# Designing a minibinder against RuvC

How can a small protein grip a surface where greasy side chains lie among charges and exposed backbone? Covering the nonpolar groups releases water, but any polar group buried along with them needs a new partner. That was the problem posed by this site on the crossover junction endodeoxyribonuclease RuvC from Bacillota, an enzyme that cuts Holliday junctions in DNA.

The target sequence: MRILGIDPGIACTGWGVVNSQGGHEFTVCDYGSLVTPKEDTLPLRLLAIYQGITSLVDTYCPDLIGVEEIFFAKNVKTAISVGHARGVCLLVGGEKGIRVEEVTPLQVKSYIVGYGNATKEQVGMMVKSILGLQIVPEPDDVCDALAIAISAGIKRSFEDAIERNPDIFS

The starting minibinder, 74 residues long: QELTKEELAKKIYREAKKEYEKEYREAKKESGDDEDSEERREEIRREGLFKLALAFENYGFDPDEGFRIVADER

Co-folded model of the target and the binder:
């Protein structure tokens, strides 16, 4: 299973493509950033993100798109801005017929490190370890996108197993 | 390893079920009997199942295999 993880942002959208081998076994395919010019209007910046994500989908042919849920934003303007970029990513998923898996920041930490109060540094170290990288990926948006991709793959696998066994706690 | 795969899976399941049942009881006390809803119970159940699946993964099980082993425990 190939997963495209996206950390949305108007100025910078991080992305990462990983292949799932099952469980916590992943390999990196590619990663990078989509950067939009600050002098462009919001509609043009959103168009650039849409075109960039569409190109990534066409290039890597992912089976799953992972995105982070917006959770407990303290700054409404920041939450709205991220929401615009995130909406464009969801639109590409809908247009291309690719399942979108949403993960919370808590789920990312729980699935990658094993507990929900993990630090960002611990998540980055686990991303490096899982993917066999020499350094923690930079910038933070790229590392976060890879973490989202891994987490979305794990979450999808758990949902499939749960759907096959719905009455375990009965 | 001192435990068989089956014994380990059942141990993991019993601990996860205890935690789920505790969360269910605490939620019911906070909501009261009249305010308890099927949606909240389902939410607690799914969270417990995600935690169980994660626990199996952390011990090296395929979650499907873990669930199949413990299906007879209930």
């Amino acid at each position: 299973m190939r997963i495209l993880g996206i950390d949305p942002g108007i100025a910078c959208t991080g992305w990462g493509v990983v292949n799932s081998q099952g469980g916590h076994e992943f390999t990196v395919c590619d990663y990078g950033s989509l950067v939009t010019p600050k002098e462009d209007t919001l509609p043009l910046r959103l168009l650039a993100i849409y075109q960039g994500i569409t190109s990534l989908v066409d290039t890597y042919c992912p089976d799953l798109i992972g995105v982070e849920e917006i959770f407990f934003a303290k700054n409404v303007k920041t939450a709205i801005s991220v929401g615009h970029a995130r909406g464009v990513c969801l639109l590409v998923g809908g247009e291309k017929g690719i399942r979108v898996e949403e993960v919370t920041p808590l789920q990312v930490k729980s699935y990658i490190v094993g507990y929900g109060n993990a630090t960002k540094e611990q998540v980055g170290m686990m991303v490096k370890s899982i993917l066999g990288l020499q350094i923690v990926p930079e910038p933070d948006d790229v590392c976060d996108a890879l973490a989202i991709a891994i987490s979305a793959g794990i979450k999808r696998s758990f949902e499939d197993a749960i759907e096959r066994n719905p009455d375990i706690f009965s | 390893q001192e435990l068989t795969k089956e014994e380990l899976a059942k141990k993991i399941y019993r601990e996860a079920k205890k935690e789920y049942e505790k969360e269910y009881r605490e939620a019911k006390k906070e909501s009261g009997d009249d305010e308890d809803s099927e949606e909240r119970r389902e939410e607690i159940r799914r969270e417990g199942l995600f935690k169980l699946a994660l626990a199996f993964e952390n011990y090296g099980f395929d979650p499907d295999e873990g669930f199949r082993i413990v299906a007879d425990e209930r």

Every structure and every change in binding here came from computation, not experiment. The starting design had no reliable modelled position on the target.

## A53V and L54A

We begin with two mutations in the binder's second helix, A53V and L54A, which together were predicted to weaken binding. One added bulk and the other removed it. With no trustworthy complex before or after, contacts could not explain the result, and neither mutation was kept.

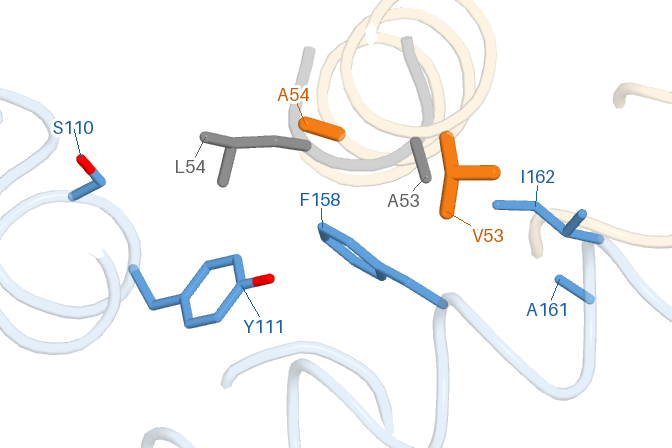
The A53V and L54A sites near target Ser110, Tyr111 and Phe158, with old side chains in gray, new ones in orange and target residues in blue. Dashes in these pictures mark polar contacts in a single prediction; the description keeps to bonds found in a majority of the models.

## A16G

A16G, in the first helix, left computed binding about the same. Glycine usually makes a helix less stable, but the binder's placement remained uncertain, so this taught us little. Ala16 stayed.

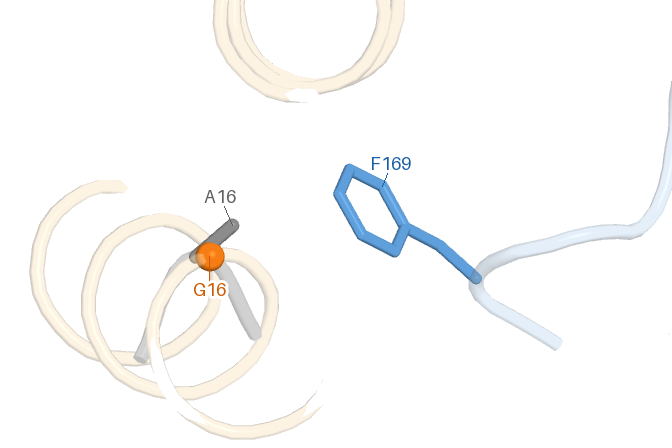
A16G, shown with target Phe169.

## L49F

With L49F, computed binding went down. An aromatic ring replaced a branched side chain in the second helix, again without a credible complex to interpret. The starting sequence remained the best design so far.

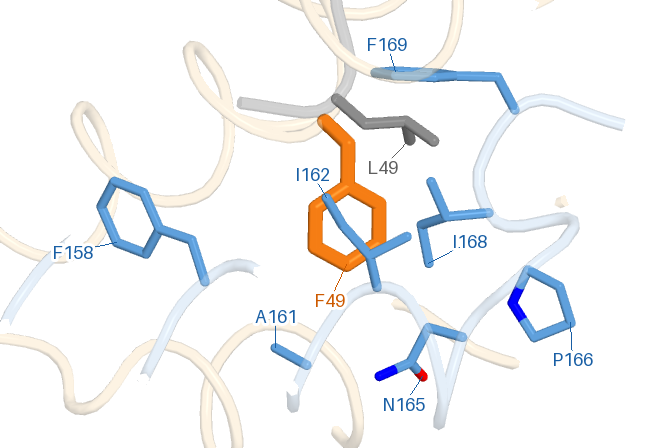
L49F, with target residues including Ile162, Ile168 and Phe169.

## Y20F and L54N

The design carrying Y20F and L54N was expected to be a stronger binder, and a well-defined complex appeared. In the binder's first helix, Phe20 lay against the target's Phe169. In its second helix, Asn54 hydrogen-bonded to both the side chain and backbone of target Ser110, while resting against Tyr111 and Phe158.

Removing a hydroxyl may have suited a nonpolar contact, and an amide offered hydrogen bonds that leucine could not. Neither mutation was tested alone, so the credit belonged to the pair. Both were carried forward.

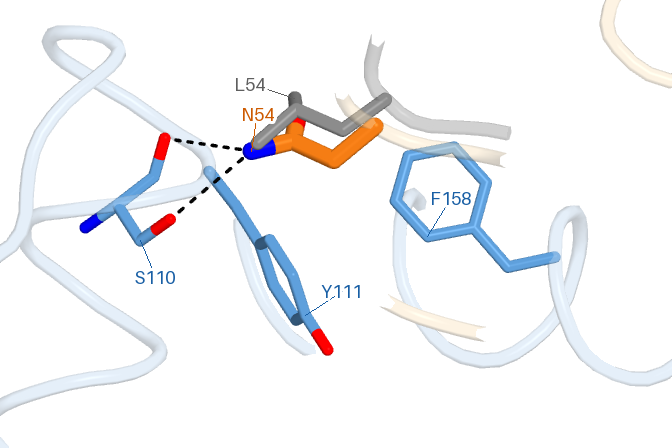
L54N, with target Ser110, Tyr111 and Phe158.

## F20V

F20V was predicted to weaken binding sharply. Where the binder's Phe20 had met target Phe169, the valine version gave no dependable complex. Valine was probably too short to replace the ring, and it is also a poorer helix former. Phe20 was retained.

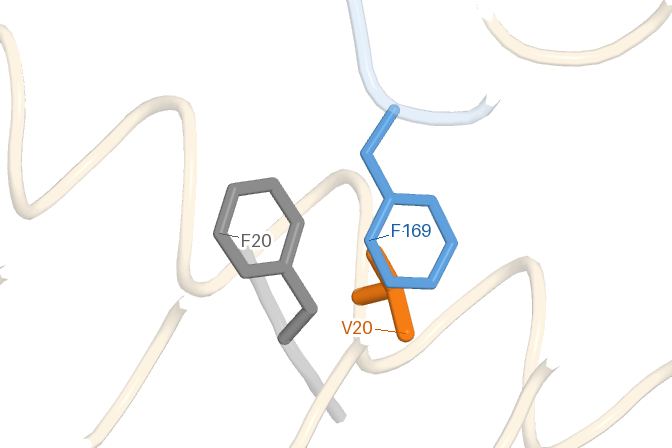
F20V laid onto the earlier design's pose, beside target Phe169.

## P63N

Computed binding also fell steeply with P63N. Pro63, in the loop before the binder's third helix, had rested on target Phe158, and with asparagine the binding arrangement became uncertain. A polar amide may have been a poor substitute against this nonpolar surface, so proline stayed.

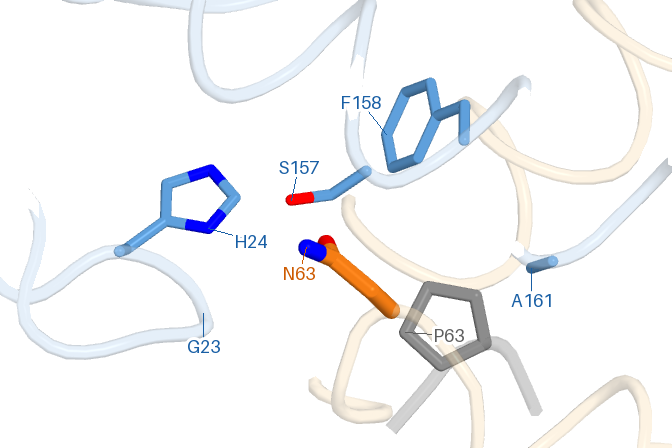
P63N, with target residues including Ser157, Phe158 and Ala161.

## Y13F

Y13F made little difference to predicted binding. Tyr13, in the binder's first helix, had hydrogen-bonded to the backbone of target Ile168 and leaned on Ile168 and Phe169. Phenylalanine preserved the packing but lost the hydrogen bond, suggesting that the ring mattered more than the hydroxyl. With nothing gained, Tyr13 remained.

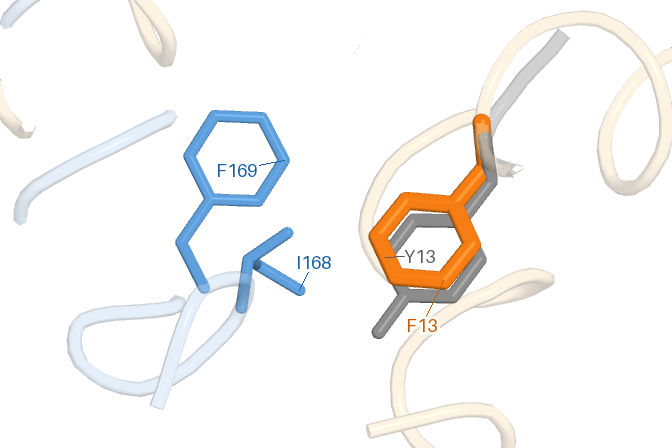
Y13F, with target Ile168 and Phe169.

## L52W

The L52W design was expected to be a much weaker binder. Leu52, in the second helix, had been another partner of target Phe169, but with tryptophan the binder could not be placed reliably. The large indole may have crowded a space that leucine already filled. It was discarded.

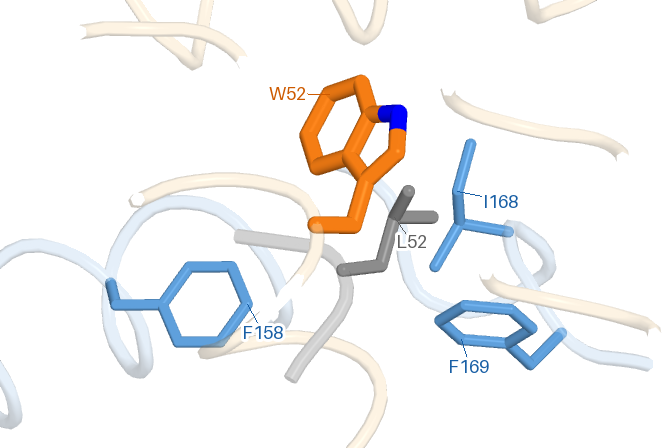
L52W, with target Phe158, Ile168 and Phe169.

## R45D

R45D sent computed binding far down. From the binder's second helix, Arg45 had hydrogen-bonded to the backbone of target Phe169, and aspartate left no convincing complex. Short, negative and unable to donate a hydrogen bond, it plausibly made a poor neighbor for backbone carbonyls near the end of the target's chain. Arginine stayed.

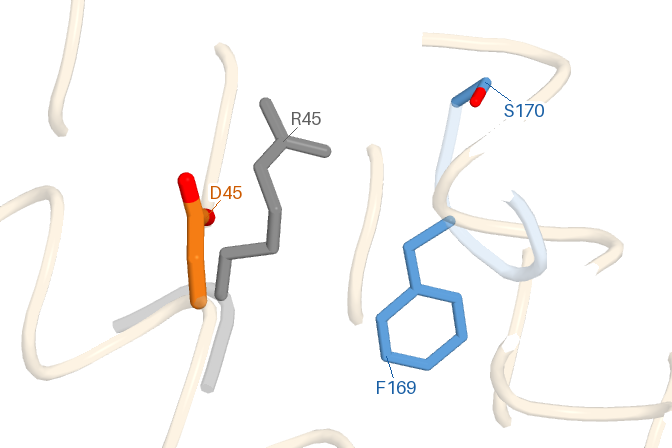
R45D laid onto the earlier design's pose, near target Phe169 and Ser170.

## R45Y

At the same position, R45Y was predicted to weaken binding, though less severely. Tyrosine hydrogen-bonded to the backbone of target Pro166, Ile168 and Phe169, and packed against Phe169. Elsewhere, the binder's Ala16 reached Phe169, Val70 reached Ile168, and Glu57 bonded to the backbone of His24.

These added contacts did not explain the decline. Perhaps positive charge mattered here, since arginine fared best, neutral tyrosine worse and negative aspartate worst. Arg45 was kept.

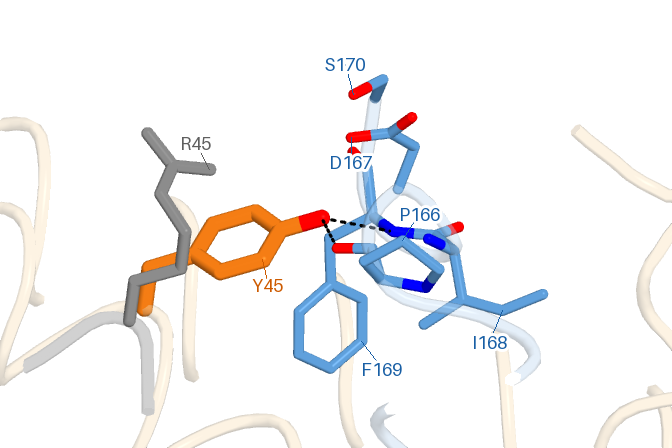
R45Y, with the target stretch from Pro166 to Ser170.

## D64E

Computed binding hardly moved with D64E, in the third helix. The binder's Asp64 had touched target Ala161 and formed a salt bridge with Arg164. Glutamate kept the bridge and lay against Arg164 instead of Ala161. Either acid apparently served, and aspartate remained.

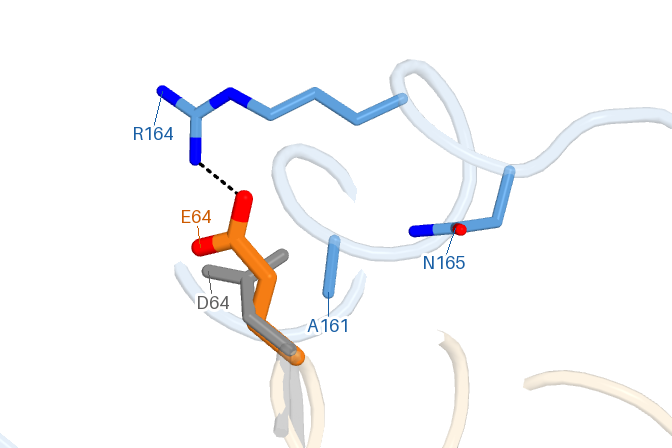
D64E, with target Ala161, Arg164 and Asn165.

## R45Y and L49F

Combining R45Y and L49F gave a design expected to bind far more weakly. Binder Arg45 had bonded to the target backbone, while Leu49 had nestled against target Ile162, Ile168 and Phe169. The double mutant had no reliable placement. Because R45Y alone had done less harm, the ring at position 49 probably added strain, perhaps through crowding. Neither was adopted.

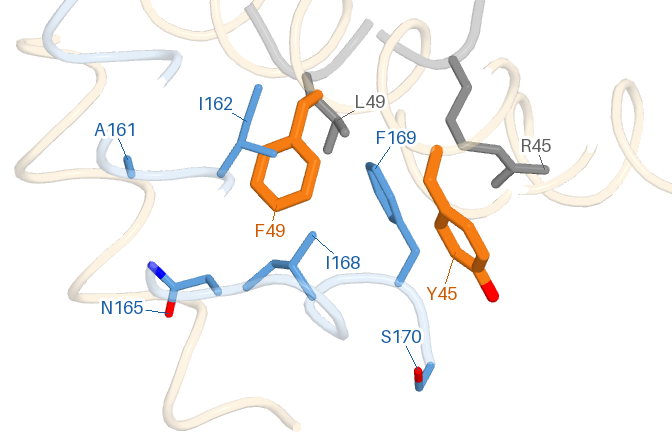
L49F and R45Y, with target residues including Ile162, Ile168 and Phe169.

## E57Y

E57Y was predicted to strengthen binding. Glu57, in the binder's second helix, had lain against target His24 and Phe158. Tyrosine kept those contacts, reached Ile154 and made a hydrogen bond to His24 involving backbone. Elsewhere, binder Val70 met target Ile168, while Asn54 lost its bond to the Ser110 backbone.

An aromatic ring probably covered this largely nonpolar patch better than a carboxylate, which is costly to take out of water. This became the best design so far.

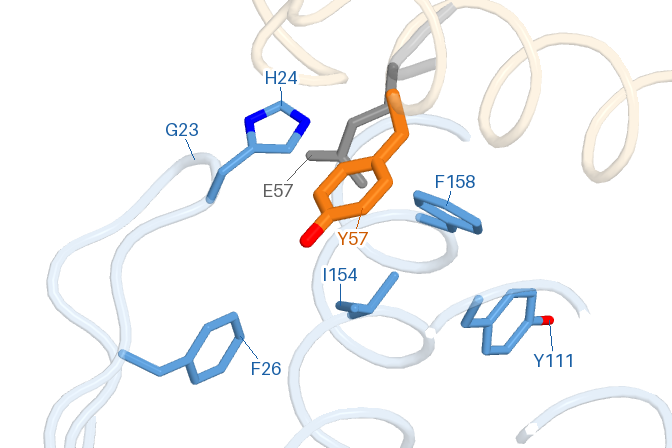
E57Y, with target residues including His24, Ile154 and Phe158.

## N58Q

With N58Q, one position further along, computed binding went up. The binder's Asn58 had only grazed target Ser110 and Gly114. Glutamine hydrogen-bonded to the backbone of Ser110 and Tyr111 and settled against Gly114, and binder Asn54 regained its bond to the Ser110 backbone. One extra methylene seemed to bring the amide within reach of its partners. The mutation was carried forward.

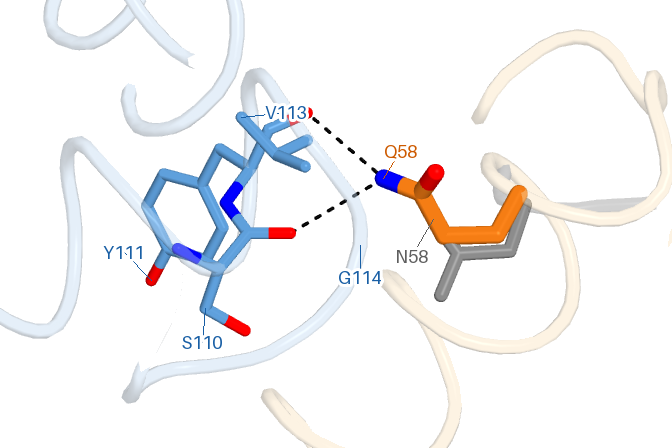
N58Q, with target Ser110, Tyr111, Val113 and Gly114.

## P63V

P63V left predicted binding essentially unchanged. In this background the binder's Pro63 touched target Ser157, whereas valine touched Phe158. Binder Arg45 also regained its bond to the Phe169 backbone, and Leu49 its contact with Ile168. Set beside the earlier asparagine result, this suggested that compact nonpolar character mattered more than proline's ring. Pro63 stayed.

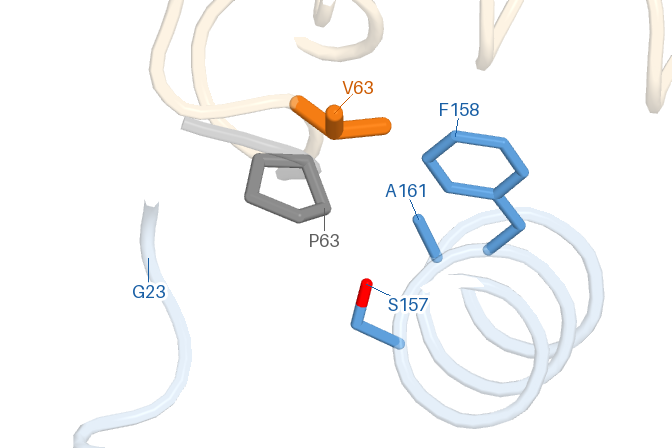
P63V, with target Gly23, Ser157, Phe158 and Ala161.

## What this target asks of a binder

The best design overall carried Y20F, L54N, E57Y and N58Q. It was expected to be a far stronger binder than the start, and its interface was modelled with confidence.

Its sequence: QELTKEELAKKIYREAKKEFEKEYREAKKESGDDEDSEERREEIRREGLFKLANAFYQYGFDPDEGFRIVADER

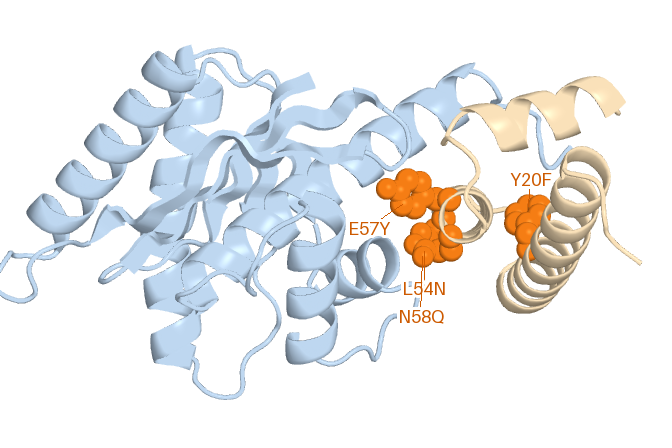
The final complex, with the target in pale blue, the binder in pale orange and side chains that differ from the start as orange spheres.

The predictions favored a close-fitting nonpolar cradle for the target's Ile168 and Phe169, with aromatic rings at binder positions 13 and 20 and leucines at 49 and 52. Binder Phe50, Ala53, Tyr57 and Phe67 covered the neighboring target helix around Phe158 and Ile162, though of these only Tyr57 was tested by a single mutation.

Around that core, the models favored amides that could reach target Ser110 and Tyr111: asparagine at binder position 54 and glutamine at 58. Either acid at 64 paired with target Arg164, and the untested binder Arg46 paired with Glu159. Proline or valine suited position 63, and arginine was preferred at 45, although it made no direct contact in the final model.

The predictions argued against shrinking position 20 to valine, putting larger rings at 49 or 52, placing asparagine at 63, or replacing Arg45 with aspartate or tyrosine. They rewarded side chains of suitable size and chemistry more than added contacts alone.